# Minibinder mutations against an Amycolatopsis PqqD family chaperone

The target was the lasso peptide biosynthesis PqqD family chaperone from Amycolatopsis.

Target sequence: MSFVFRKHVSLAETEFGAVLLDQRSGRYWEMNPTAALIVRALEAGETPERTAEIVAGKFAVDRDRSLADVSNIIGKIAAAGLLS

Starting binder sequence: SGYGISIRIFDPSDEEELLDFVDRMMRSLIRRVAERSGVSDEERRALEEKLEEIKERVKEAYENDDENAREEITKLLLELLRLREEYSRRNDAQ

A model of the two together, with the target as the first chain:
Amino acid sequence: MSFVFRKHVSLAETEFGAVLLDQRSGRYWEMNPTAALIVRALEAGETPERTAEIVAGKFAVDRDRSLADVSNIIGKIAAAGLLS
Amino acid sequence: SGYGISIRIFDPSDEEELLDFVDRMMRSLIRRVAERSGVSDEERRALEEKLEEIKERVKEAYENDDENAREEITKLLLELLRLREEYSRRNDAQ
Repeated sequence: MSFVFRKHVSLAETEFGAVLLDQRSGRYWEMNPTAALIVRALEAGETPERTAEIVAGKFAVDRDRSLADVSNIIGKIAAAGLLS
Repeated sequence: SGYGISIRIFDPSDEEELLDFVDRMMRSLIRRVAERSGVSDEERRALEEKLEEIKERVKEAYENDDENAREEITKLLLELLRLREEYSRRNDAQ
């Protein structure tokens, strides 16, 4: 699976995590640091499974929980129409 | 514990949410520039004036509620995000 934002979507780091801005609609999403880590890893080309391993290791949560969370974020961003 | 995931969608038509977001981004940027960069007092004041101008233009666009308001607000948010990125790089370089 390829995790690639559409051209009119901007991702910016903030001190509270990150922001996605859809330049066509003006809608924006505010992400906390954990969500931002997941999105950055996926954008860098990591698989959902590898991203889940990174999250599980960083936050000391089990892999099944982190994979479910990664999958949920992917679903939300895809459903919002932000991915190519 | 500290583990949690939050992703929240905002529509720019919600003035209170939009202005709160702009305020948080502005305060965060001003504080970071004041604490850790080789940014002069004059540049810092110029940045503060520019950020207040952005906030005022967002308020005016929303209050006018014309057909261009959404486009103007989106451009102002993008400008704010780009300023954030510019000063993040400058602070890292110092």

All structures and binding effects were computed by a predictive model, and none was measured.

## The binder's strand and first helix

The mutation I9E, in the binder's strand, increased predicted affinity over the starting design. Ile9 had rested against the target's Trp29. Glu9 kept that contact and added a salt bridge to the target's Arg27, which probably outweighed the contacts lost by binder residues Pro12 and Arg70. This mutant became the template, the design on which further mutations were made.

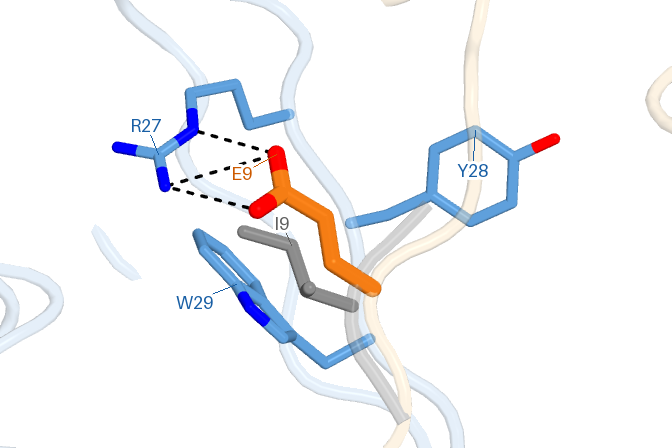
I9E beside target residues Arg27, Tyr28 and Trp29, with the old side chain in gray, the new one in orange and the target's residues in blue. Only one of the repeated predictions is pictured each time, with dashes for its possible hydrogen bonds; a bond that most other predictions lack is treated as absent in the text.

I7K, in the same strand, made the design far less likely to bind, by the model. Ile7 had sat against the target's Trp29, Met31 and Ile77, a nonpolar patch that presumably could not accommodate a charge. The mutant could not be placed reliably on the target, and Ile7 stayed.

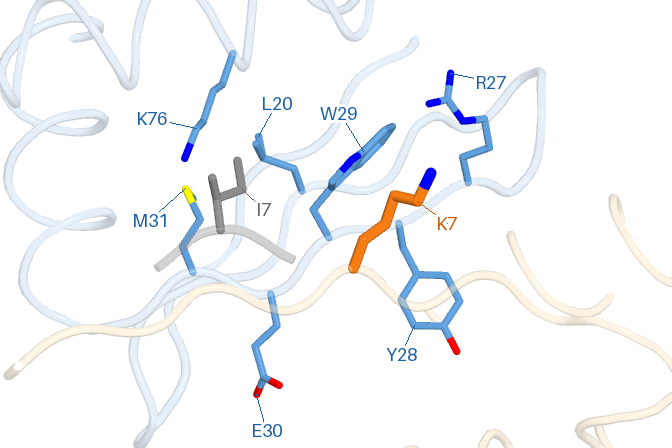
I7K, overlaid on the template's pose, near target residues including Trp29, Met31 and Lys76.

With F21L, in the first helix, predicted affinity was about the same. Phe21 had touched the target's Val19 and Tyr28, while leucine reached Phe16 and Tyr28. One hydrophobic contact apparently replaced another, and the template kept Phe21.

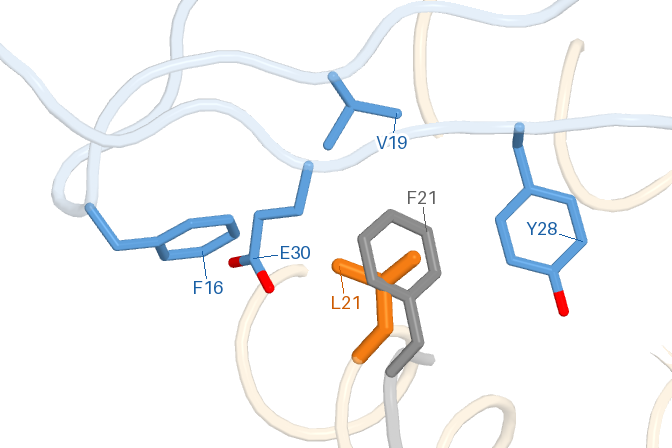
F21L with the target's Phe16, Val19, Tyr28 and Glu30.

The strand mutation R8K left predicted affinity essentially unchanged and was not kept. Both residues made the same backbone hydrogen bond to the target's Glu30, and both carried a positive charge.

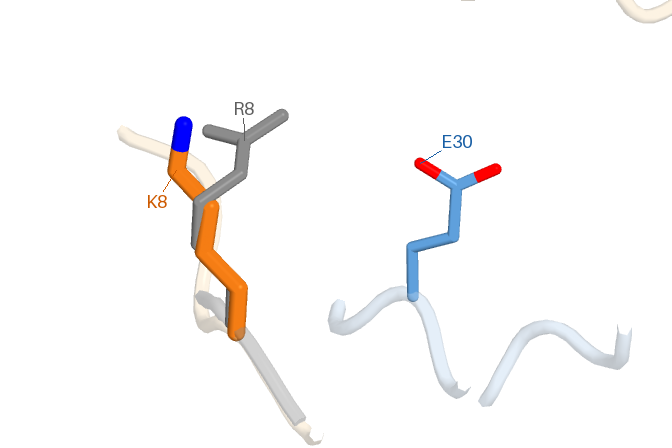
R8K next to the target's Glu30.

## The loops flanking the strand

Y3W, in the binder's N-terminal loop, was about as likely to bind as the template, by the model. Tyr3 had lain against the target's Thr34, Val55, Phe59, Val61, Arg65 and Asp69, with a hydrogen bond to Asp69. Tryptophan only grazed the last three, suggesting that these many contacts contributed little. It was not adopted.

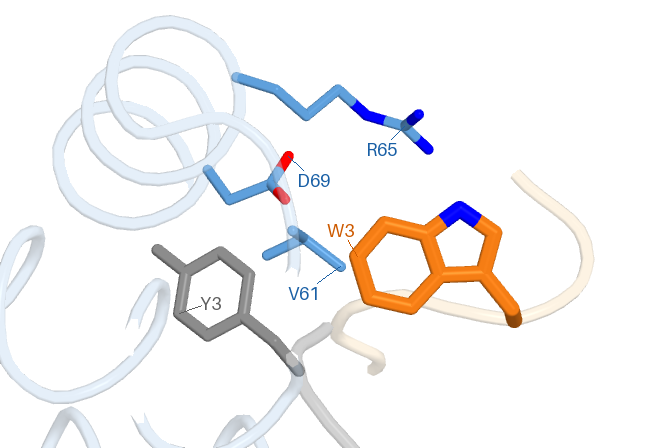
Y3W near the target's Val61, Arg65 and Asp69, with the template overlaid on the mutant's pose.

Y3D also had little effect on predicted affinity. The short, acidic side chain gave up tyrosine's packing and merely brushed the target's Arg65, further evidence that the interface did not depend on this ring. The template remained as it was.

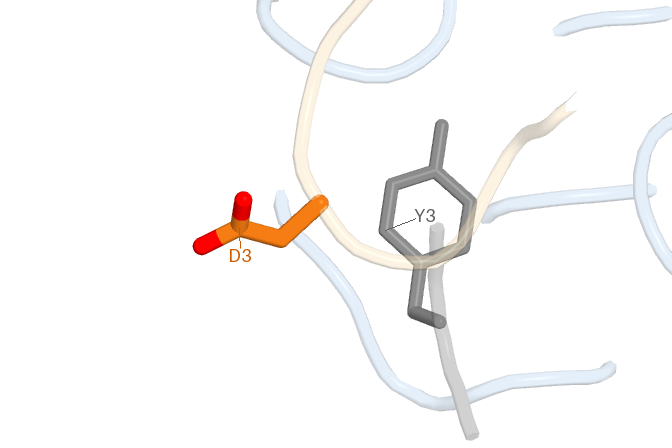
Y3D, with the template overlaid on the mutant's pose and no target residue close enough to be drawn.

F10G, in the loop just after the strand, gave a higher predicted affinity. Phe10 had leaned on the target's Tyr28, Trp29 and Glu30, whereas glycine retained only the backbone hydrogen bond to Tyr28. Nearby, the binder's Leu18 gained contact with Tyr28 and its Phe21 with Glu30, while its Leu77 moved from Tyr28 to the target's Leu21. Removing the ring may have let the helices settle more favorably. The template now carried I9E and F10G.

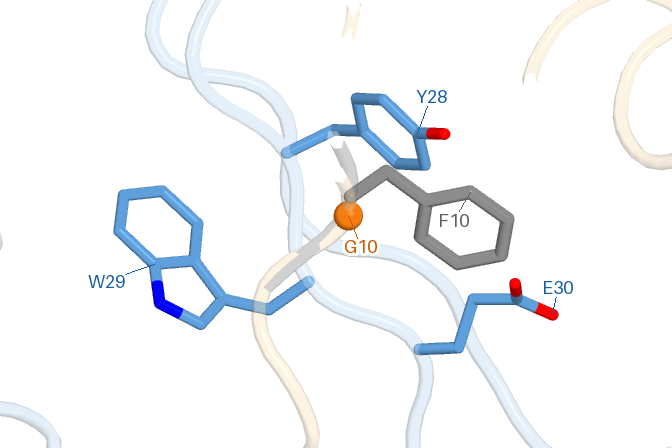
F10G alongside target residues Tyr28, Trp29 and Glu30.

On this template, Y3L made no appreciable difference to predicted affinity and was set aside. Leucine preserved tyrosine's contacts with the target's Val55, Phe59, Val61 and Asp69, but had no hydroxyl to bond with Asp69. That hydrogen bond again appeared dispensable.

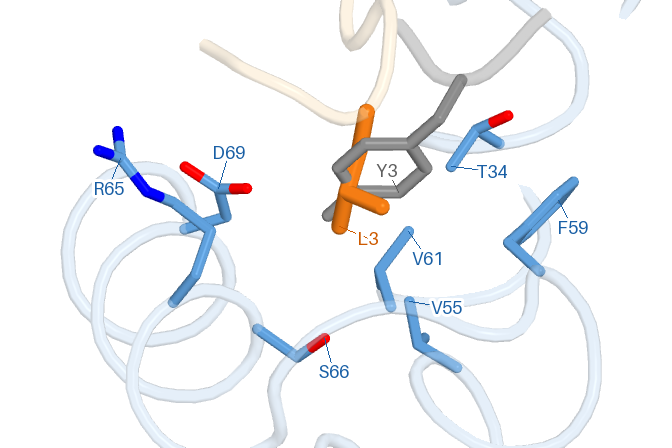
Y3L among target residues including Val55, Phe59, Val61 and Asp69.

Predicted affinity held steady with S6P, just before the strand. Proline kept serine's backbone-to-backbone hydrogen bond with the target's Asn32, but packed against the target's Ile73 instead of Asn32. The binder's Tyr3 lost part of its packing, at no evident net cost. Ser6 was retained.

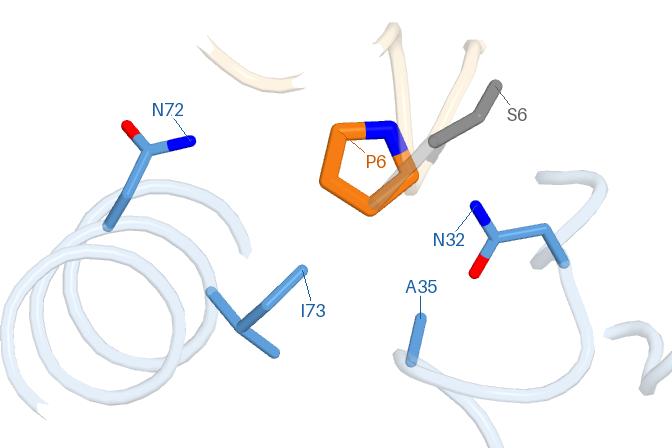
S6P with the target's Asn32, Ala35, Asn72 and Ile73.

## The face of the third helix

T74D, in the binder's third helix, decreased predicted affinity sharply. Thr74 had fitted against the target's Gln23 and Gly26. Aspartate only skimmed the stretch from Gln23 to Gly26, and the binder's Leu78 lost contact with the target's Leu21. A charged group that prefers water probably disturbed this close fit, and the mutation was dropped.

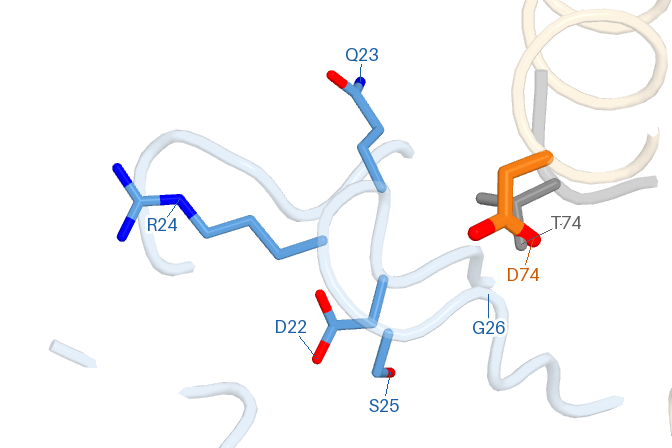
T74D beside the target segment from Asp22 to Gly26.

Two turns along the helix, L81E gave a much lower predicted affinity. Leu81 had covered the target's Ala12 and Leu21, but glutamate touched Ser10 instead, and the binder's Met25 lost contact with the target's Phe16. The likely cause was the exchange of hydrophobic packing for a charge with no partner. Leu81 stayed.

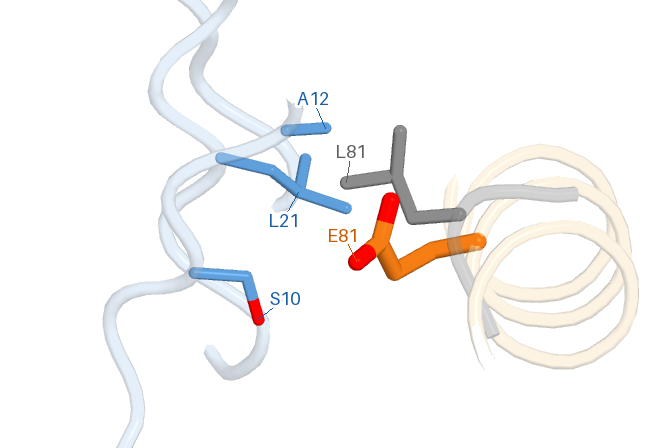
L81E with target residues Ser10, Ala12 and Leu21.

The L77K mutant, on the same helical face, was far less likely to bind, by the model, and was discarded. Lysine still touched the target's Leu21, as leucine had, although the binder's Arg84 lost its hydrogen bond to the backbone of the target's Glu13. These contacts hardly explained so large a drop. Burying a charge beside Leu21 was one plausible cost.

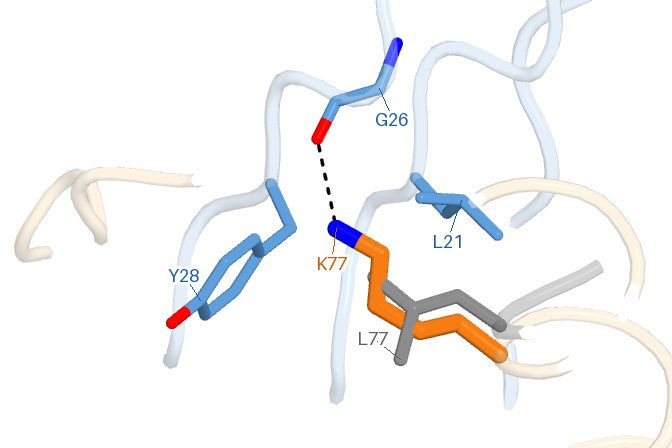
L77K near the target's Leu21, Gly26 and Tyr28.

## Across the loops, helices and strand

G10K, in the loop after the strand, left predicted affinity about level. Lysine kept the backbone bond to the target's Tyr28, packed against Tyr28 and Glu30, and formed a salt bridge to Glu30 as the binder's Arg8 lost its own. Because a long side chain was tolerated, the earlier gain seemed to come from removing phenylalanine rather than from anything unique to glycine. Gly10 remained.

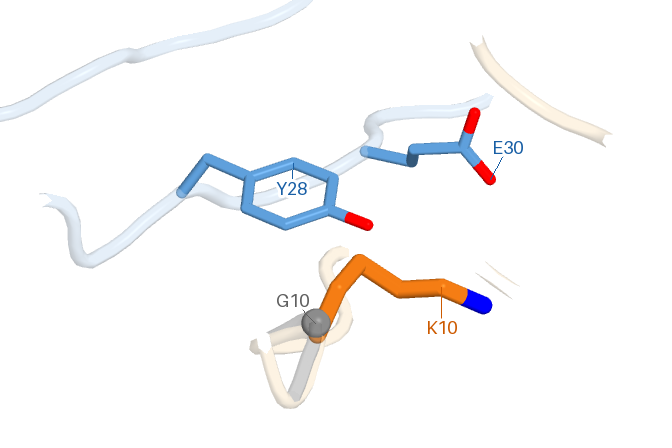
G10K next to the target's Tyr28 and Glu30.

In the N-terminal loop, Y3V roughly matched the template in predicted affinity and was not carried forward. Of tyrosine's partners on the target, valine reached only Thr34 and Phe59. As with the other replacements here, reduced contact carried no clear penalty.

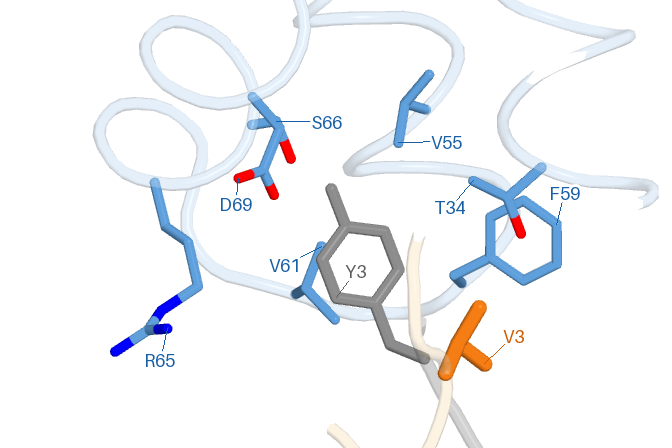
Y3V among target residues including Thr34, Phe59 and Asp69.

Predicted affinity increased with R84Y, in the third helix. Arg84 had hydrogen-bonded to the backbone of the target's Glu13, whereas tyrosine lay against Ala12 and Thr14, plausibly extending the hydrophobic contact around the binder's Leu81. Changes in the first helix may also have helped: the binder's Ser28 met the target's Phe16, and its Arg32 engaged Glu13 and Glu15 as its Arg31 lost a salt bridge to Glu15. R84Y joined the template.

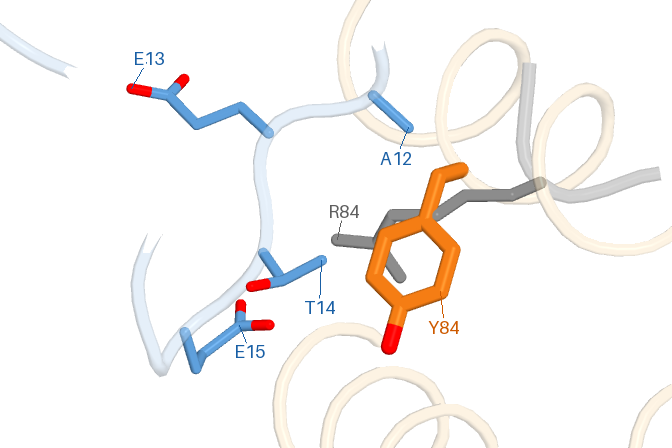
R84Y beside target residues Ala12, Glu13, Thr14 and Glu15.

R70K, earlier in the third helix, produced no real change in predicted affinity. Arg70 had no stable contact in this template, and lysine only just reached the target's Ser25, so the position appeared peripheral. Arginine was kept.

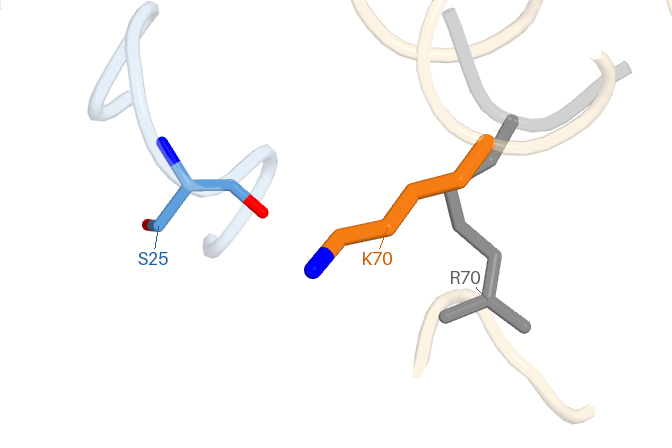
R70K near the target's Ser25.

The first-helix mutant E17L was about equally likely to bind, by the model, and was not adopted. Glutamate and leucine each made only glancing contact with the target's Tyr28, probably too little for the added hydrophobicity to matter.

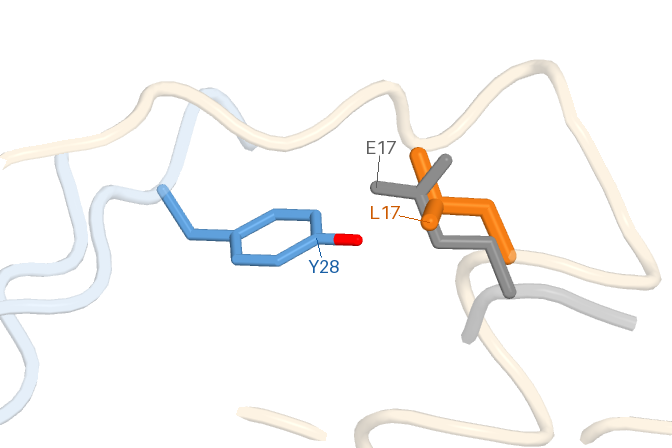
E17L near the target's Tyr28.

I7P, in the strand, lowered predicted affinity. Proline kept isoleucine's contacts with the target's Trp29, Met31, Ile73 and Ile77 and added Lys76, while the binder's Tyr3 lost some packing. Given the tolerance at position 3, the contacts did not readily explain the decline. Proline's constrained backbone and missing amide hydrogen may have suited the strand poorly. Ile7 was retained.

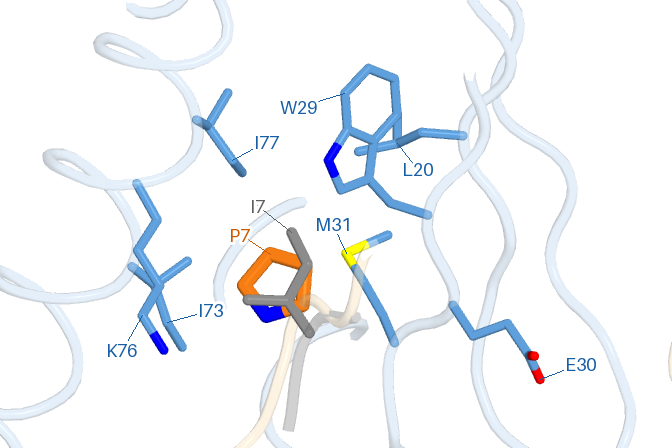
I7P among target residues including Trp29, Met31, Ile73, Lys76 and Ile77.

## The whole interface

The best design combined I9E, F10G and R84Y. Its predicted affinity was far higher than that of the starting binder, and its interface was modelled with confidence.

Final binder sequence: SGYGISIREGDPSDEEELLDFVDRMMRSLIRRVAERSGVSDEERRALEEKLEEIKERVKEAYENDDENAREEITKLLLELLRLYEEYSRRNDAQ

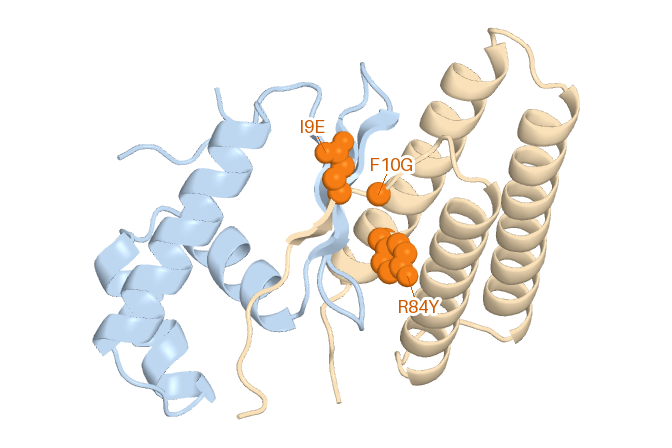
The final complex, with the target in pale blue, the binder in pale orange and the side chains that differ from the start as orange spheres.

The predictions favored a binder that paired its backbone with the target's Tyr28, Glu30 and Asn32. Along that segment, they preferred a nonpolar, strand-compatible isoleucine at position 7, a glutamate at position 9 facing the target's Arg27, and glycine or lysine over phenylalanine at position 10. On the third helix, they favored Thr74 against the target's Gln23 and Gly26, leucines at 77 and 81 around the target's Leu21, and tyrosine at 84 over the target's Ala12 and Thr14.

Binder position 3 accepted very different side chains despite its extensive contacts, and the single replacements tried at 6, 8, 17, 21 and 70 were neutral. The changes to avoid, by the model, were proline at 7 and, above all, the charges tried at closely packed sites: lysine at 7 or 77, aspartate at 74 and glutamate at 81.